Interviewer: The target is the macro domain of replicase polyprotein 1a from porcine epidemic diarrhea virus.

Target sequence: KNVDFYQGDFSDLVKLPCDFVVNAANEKLSHGGGIAKAIDVYTKGMLQKCSNDYIKAHGPIKVGRGVMLEALGLKVFNVVGPRKGKHAPELLVKAYKSVFANSGVALTPLISVGIFSVPLEESLSAFLACVGDRHCKCFCYGDKEREAIIKYMDGLVDAIFKEALVDTT

Starting binder: MVSLEELVEIVRKEIEKNPEEFEEVKKEINEIGNLTPEEIEELKEIVKEAVREKEEEEYKKNGGIFKPMSFKELLKYLKKLLKKLKKKFKKKR

Computed backbone of the complex, before any changes:
């Protein structure tokens, strides 16, 4: 397993070697907030422009699916994850599987974290279940996301001890 | 929806991929022996704090690039750490 985590502004993170960037998008590819806005600002609005053209031609993106678009030479896989309390949580695994159906090294946020309100630990769990052995760069937008990954590591320690102690009885 | 239950399932799948590393961790825990429930919780908290400190040290060393240990790396680190802590928690011989 070869996953690297990063923290920083998107404009710095996009310079990391990768084959495509993952955008945590909505069904209409309306890039108005969160990482979607950061990517669109980086592309000087061109991601939104080509997203609008795509939606006009093909209609909205179904939750759990995505579309690869290119804006200012940047390949962006726009994936739609579920919203907490609105969509089936199993769609998060489907979303990550759609990301990893694309070959190459992805630079990706945790899907559905933030505006879509899925807890970071849940998204991280789904990400790790789907990434397999691929080289992948996952980025955290802030210190709270990094702290949540460390808290997830606490959970892994608890689970390891639980499994190790079960057989002693 | 999915949280602690999914964590346990993830760990079980990762153990299946890394059985030797897990068995070594299990051996180290068992060799400490006869811990009370309170001592087990104390050991777990010391281990969690050590893992957190290692992750923070690596983050600073990597210039703010956060690279948490893989599951296999975590198991190897736990084995090393538990060997070191064993002397502190032995109750009898």

Designer: All structures and outcomes here are computed predictions, and none is confirmed by experiment.

Interviewer: What happens with Glu20Lys, Lys44Ile and Phe66Trp in the binder?

Designer: The variant ranks about the same, so the starting design remains the template. Trp66, in a loop, adds a backbone hydrogen bond with target Gln7. Ile44 stays against target Phe161 but gives up the lysine's salt bridge to target Asp158, so gain and loss may cancel. Position 20 has no steady target contact either way.

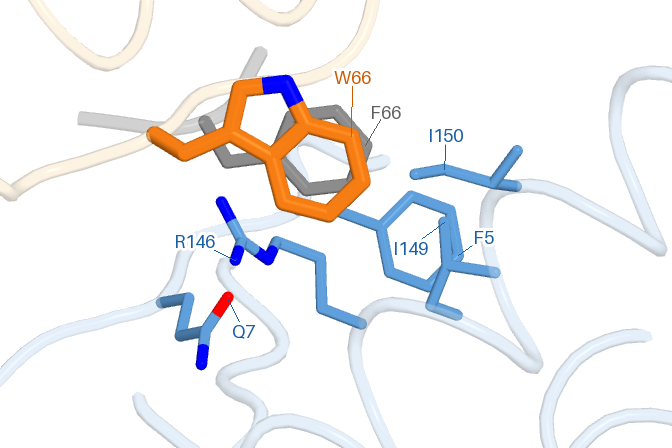
Phe66Trp is shown with the old side chain in gray, the new in orange, and target residues including Gln7, Arg146 and Ile149 in blue. Dashes in these pictures mark polar contacts in a single prediction; a bond that most other predictions lack is treated as absent in the text.

Interviewer: And Phe66Trp with Glu56Gln, Tyr59Trp and Leu75Val?

Designer: Again the ranking is essentially unchanged. Trp66 bonds to target Gln7, but binder positions 56, 59 and 66 all let go of target Arg146, and the shorter Val75 only grazes target Ile160. Those losses may offset the new bond.

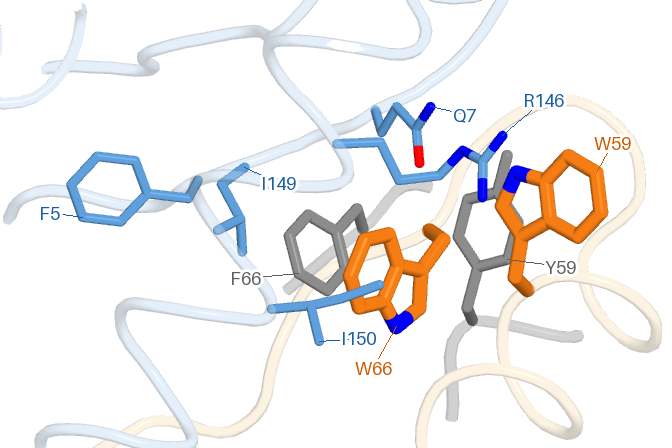
Phe66Trp and Tyr59Trp are shown with target Gln7, Arg146 and Ile150.

Interviewer: What about Glu14Tyr, Lys26Pro, Ile40Leu and Leu43Tyr?

Designer: That variant slightly underperforms in silico. Pro26 still meets target Ala164 but loses the salt bridge to target Asp167, and a proline may strain the binder's second helix. Leu40 and Tyr43 both lie against target Phe161, while position 14 stays peripheral.

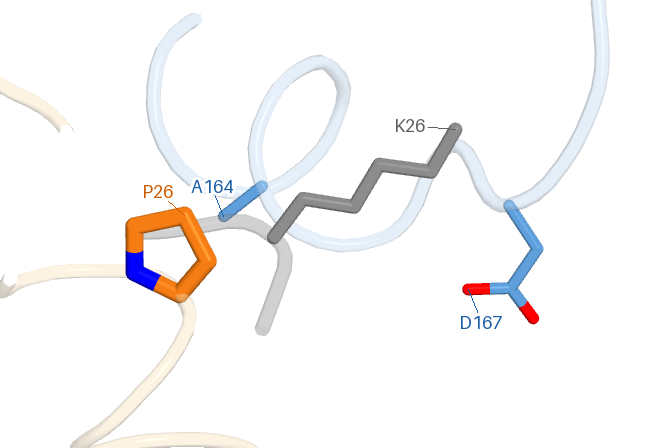
Lys26Pro is shown with target Ala164 and Asp167.

Interviewer: How does Asn30Lys do alone?

Designer: It ranks level with the template. Where the asparagine only brushes the target, Lys30 hydrogen-bonds to target Thr168, but nearby binder Lys26 loses its salt bridge to target Asp167. It looks like an even trade of polar contacts.

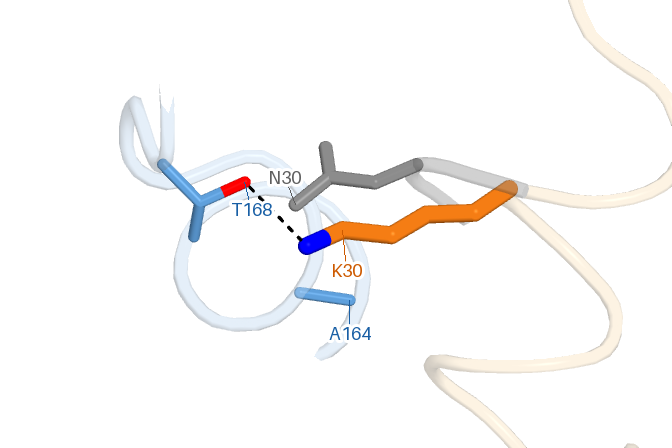
Asn30Lys is shown with target Ala164 and Thr168.

Interviewer: What of Val2Ile, Lys44Ile, Glu55Asn and Phe66Trp?

Designer: This variant ranks better and becomes the template. Ile2, near the binder's N-terminus, reaches target Leu124 and Ser125, where valine has no lasting contact. Ile44 and Trp66 behave as in the first variant, and position 55 still only skims target Met153. Since Ile44 and Trp66 bring no gain in that earlier combination, the longer hydrophobic side chain at position 2 is a plausible contributor, though it is not isolated.

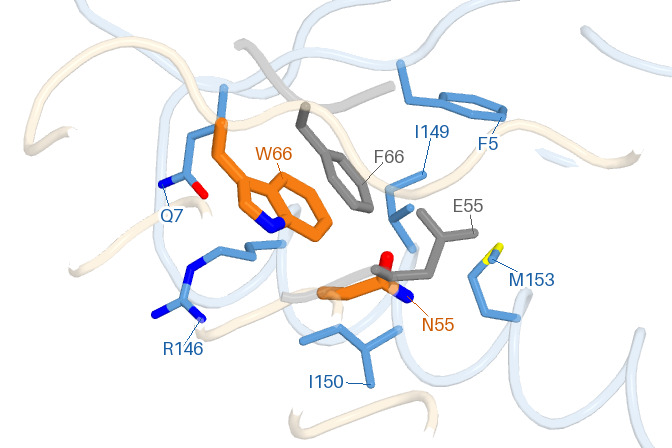
Phe66Trp and Glu55Asn are shown with target Gln7, Arg146, Ile150 and Met153.

Interviewer: What does Ile40Lys do on that template?

Designer: It outperforms the template in silico and is carried forward. Ile40, in the third helix, rests against target Leu165, whereas Lys40 makes no steady target contact. The contacts do not explain the gain, though lysine may suit a partly exposed helical site.

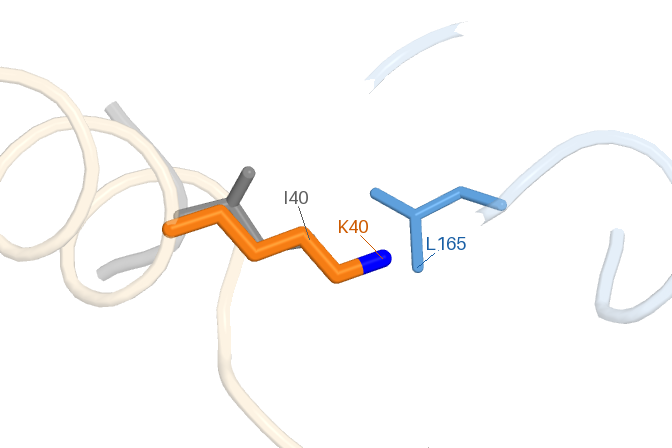
Ile40Lys is shown with target Leu165.

Interviewer: And Ile15Asn, Ile44Tyr and Pro68Phe?

Designer: The variant is expected to be a stronger binder, and it becomes the template. Pro68 touches target Phe5, while Phe68 also reaches target Tyr6, Arg146 and Ile149. It forms a backbone hydrogen bond with Phe5 too, perhaps using the amide hydrogen that proline lacks. Binder Trp66 meanwhile leaves target Ile149 and Ile150. Tyr44 stays against target Phe161, and Asn15 drops the isoleucine's contact with target Glu163. Any of the substitutions could contribute.

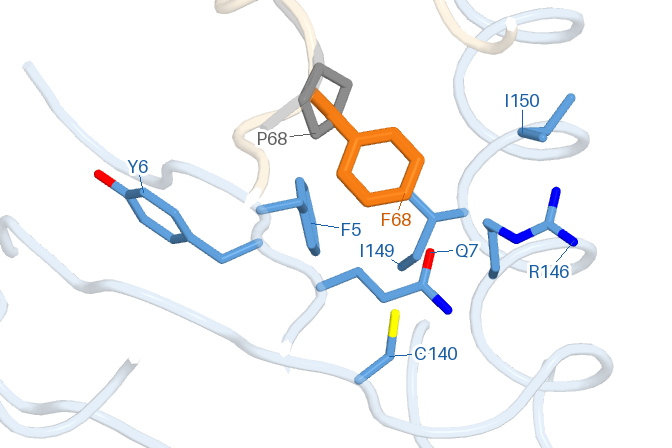
Pro68Phe is shown with target Phe5, Tyr6, Arg146 and Ile149.

Interviewer: How does Phe71Ile fare?

Designer: It ranks worse. In the binder's fourth helix, Phe71 leans on target Ile160, while Ile71 meets target Leu156 instead. Both side chains are hydrophobic, so the ring's size and shape probably fit this surface better than a smaller, branched group.

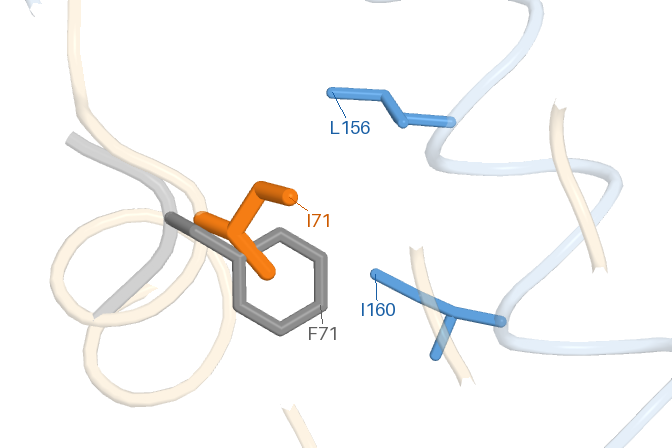
Phe71Ile is shown with target Leu156 and Ile160.

Interviewer: What about Leu7Tyr, Phe22Ser, Ile65Phe and Phe68Trp?

Designer: Together they underperform in silico. Ser22 loses the ring's contacts with target Glu163 and Ala164, and Phe65 loses target Tyr6. Trp68 keeps the backbone bond but shifts from target Tyr6 and Arg146 toward Gln7, Ile150 and Met153. Tyr7 adds a hydrogen bond to the backbone of target Lys151, which apparently cannot make up for the disturbed packing.

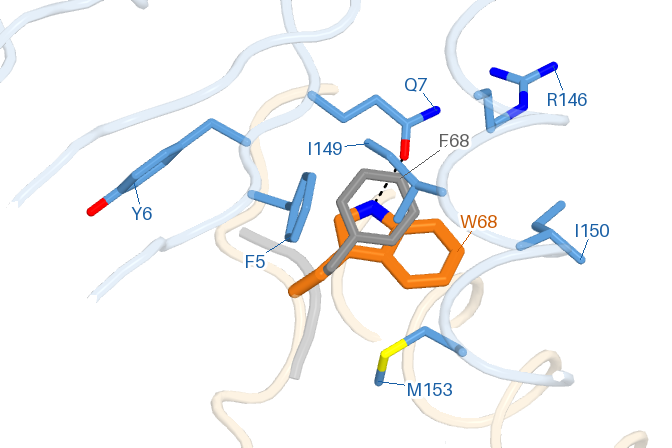
Phe68Trp is shown with target Phe5, Gln7, Ile150 and Met153.

Interviewer: And Ile10Phe, Lys26Phe, Ile65Asn and Ser70His?

Designer: That variant ranks far worse. Ile65 sits on a largely hydrophobic patch of target Tyr6, Asp12, Leu13 and Leu16. Asn65 abandons the nonpolar residues and hydrogen-bonds to target Asp12 and the backbone of target Asp9, plausibly a poor exchange because water competes for such bonds. The other substitutions may share the blame, although they add contacts: Phe10 with target Lys1 and Leu156, Phe26 with target Glu163, and His70 with target Asn2.

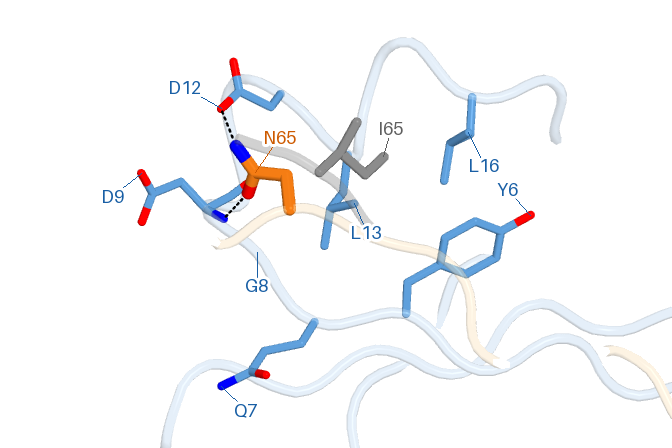
Ile65Asn is shown with target Tyr6, Asp9, Asp12, Leu13 and Leu16.

Interviewer: What does Tyr44Gly do?

Designer: It makes no appreciable difference to the ranking, and the template keeps tyrosine. Glycine loses the contact with target Phe161, so this side chain seems dispensable, perhaps because binder Ile29, Leu43 and Val47 also cover that ring.

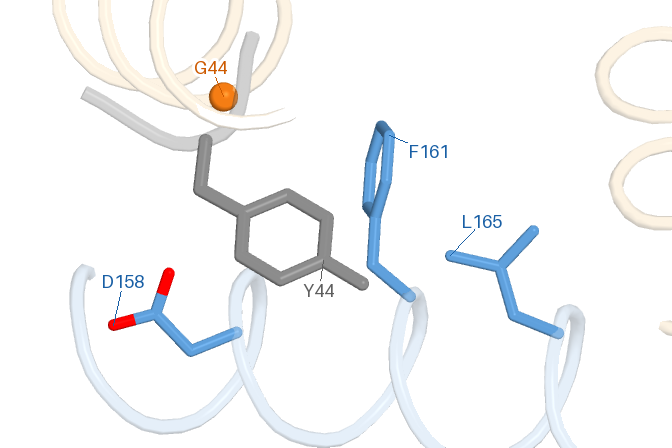
Tyr44Gly is shown with target Asp158, Phe161 and Leu165.

Interviewer: How about Met1Arg, Ile29Met, Ile65Leu and Leu74Phe?

Designer: This is expected to be a much weaker binder. Arg1 brings a positive charge close to target Lys151, which methionine hardly meets, and neighboring binder Ile2 moves off target Leu124 and Ser125. Leu65 keeps the isoleucine's partners, while Met29 adds target Ala164 and Phe74 adds target Leu156. Charge repulsion or crowding could be responsible, but the variant does not separate them.

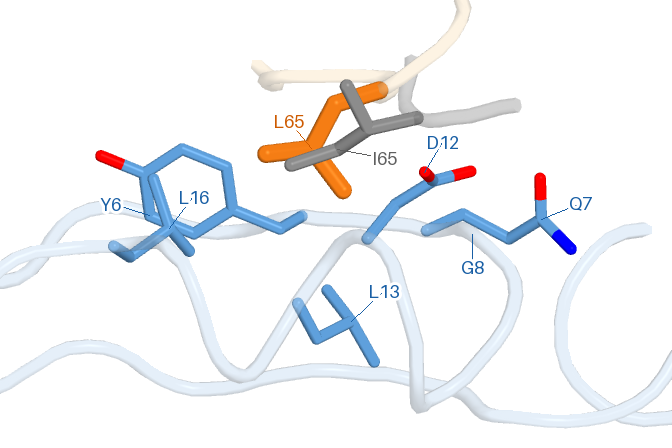
Ile65Leu is shown with target Tyr6, Asp12, Leu13 and Leu16.

Interviewer: What happens with the reversion Phe68Pro alone?

Designer: It ranks about the same, and Phe68 stays in the template. Proline loses the backbone bond and the reach to target Tyr6, Arg146 and Ile149, but touches target Phe5 and Met153. The phenylalanine's extra contacts therefore look unnecessary. The earlier gain may owe something to Ile15Asn, or to substitutions that can stand in for one another.

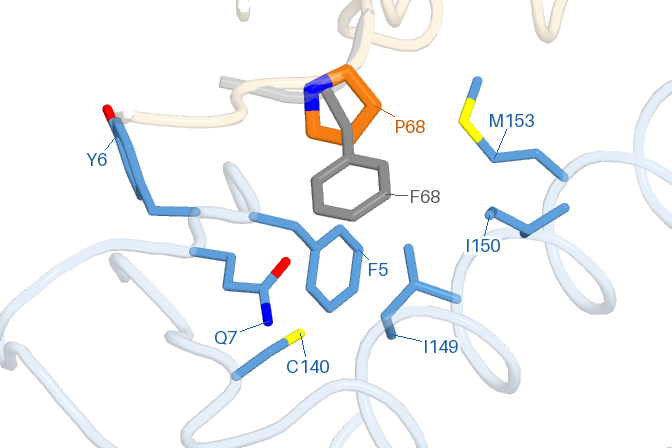
Phe68Pro is shown with target Phe5, Tyr6, Ile149 and Met153.

Interviewer: And Phe68Pro alongside Lys17Glu, Asn30Leu and Tyr44Ile?

Designer: That combination ranks worse. Lys17, in the first helix, forms a salt bridge with target Asp133, whereas Glu17 puts like charges together. Leu30 remains marginal, Ile44 keeps target Phe161, and Pro68 holds only target Phe5. Since positions 44 and 68 each tolerate a change alone, the charge reversal is the likeliest cause, though unproven.

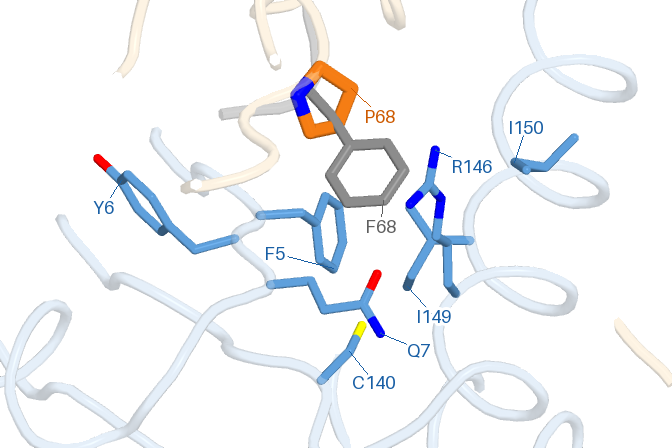
Phe68Pro is shown with target Phe5, Tyr6, Arg146 and Ile149.

Interviewer: What about Val8Glu, Phe22Arg and Phe68Asp?

Designer: The variant underperforms by a wide margin in silico, and the binder shifts on the target. Glu8 loses the valine's contacts with target Ala159, Lys162 and Glu163. Arg22 trades packing against target Glu163 and Ala164 for a salt bridge to that glutamate. Asp68 retains only the backbone bond to target Phe5. Each substitution puts a charge where a nonpolar side chain meets the target, and shielding charges from water is probably costly here.

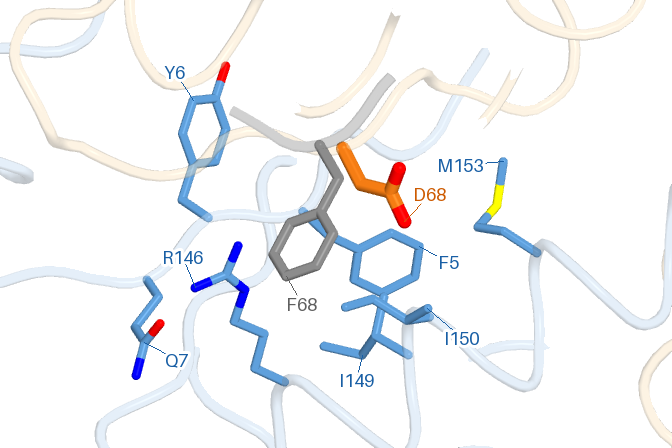
Phe68Asp is shown with target Phe5, Tyr6, Arg146 and Ile149.

Interviewer: How does Ser70His do alone?

Designer: It ranks worse, so serine stays. Both side chains only brush target Asp4, with histidine also skimming target Val3, so the local contacts explain little. Farther away, binder Leu4 and Val8 lose target Lys162, suggesting that a bulkier loop residue may alter how the first helix sits.

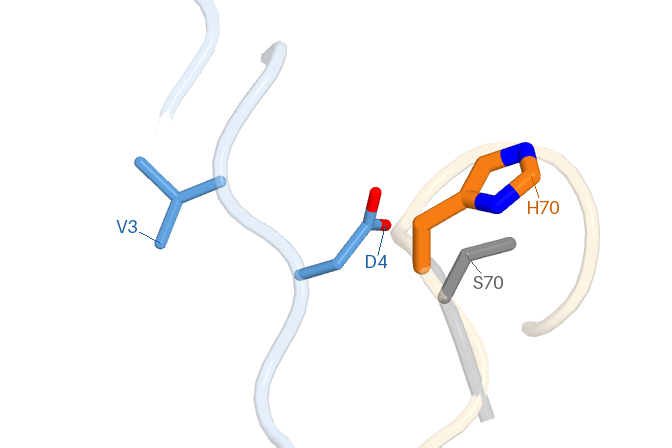
Ser70His is shown with target Val3 and Asp4.

Interviewer: Which design ranks best overall?

Designer: It is the template carrying Val2Ile, Ile15Asn, Ile40Lys, Lys44Tyr, Glu55Asn, Phe66Trp and Pro68Phe. It ranks far better than the start, and its interface is predicted with moderate confidence.

Final sequence: MISLEELVEIVRKENEKNPEEFEEVKKEINEIGNLTPEEKEELYEIVKEAVREKNEEEYKKNGGIWKFMSFKELLKYLKKLLKKLKKKFKKKR

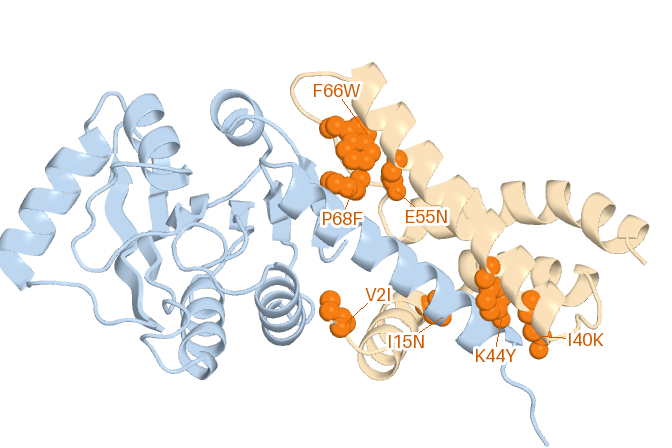
The whole final complex is shown with the target in pale blue, the binder in pale orange, and side chains that differ from the start as orange spheres.

Interviewer: What does this target want from a binder?

Designer: The predictions favor nonpolar cover along the target's helical stretch from Tyr152 to Leu165, especially around Ile160 and Phe161. Binder Leu7, Val8, Val11, Phe22, Ile29, Leu43, Val47, Phe71 and Leu74 supply much of it, and the clearest single preference is for phenylalanine over isoleucine at 71. Around that core, binder Arg12, Lys17, Lys48 and Arg52 pair with target Glu163, Asp133, Asp158 and Asp154, respectively.

In the binder's loop, the favored design places Ile65 against target Tyr6, Leu13 and Leu16, makes backbone bonds from Trp66 and Phe68 to the target strand, and keeps a small serine at 70. Binder position 68 also accepts proline, and position 44 can do without a side chain. Lysine is preferred to isoleucine at 40, and Ile2 may usefully extend the interface.

The changes to avoid are inferred mostly from combined substitutions: charged or small polar residues at binder positions 8, 22, 65 and 68, proline within the second helix, and like charges near target Asp133 or Lys151. In these predictions, a new hydrogen bond or salt bridge seldom repays lost hydrophobic packing.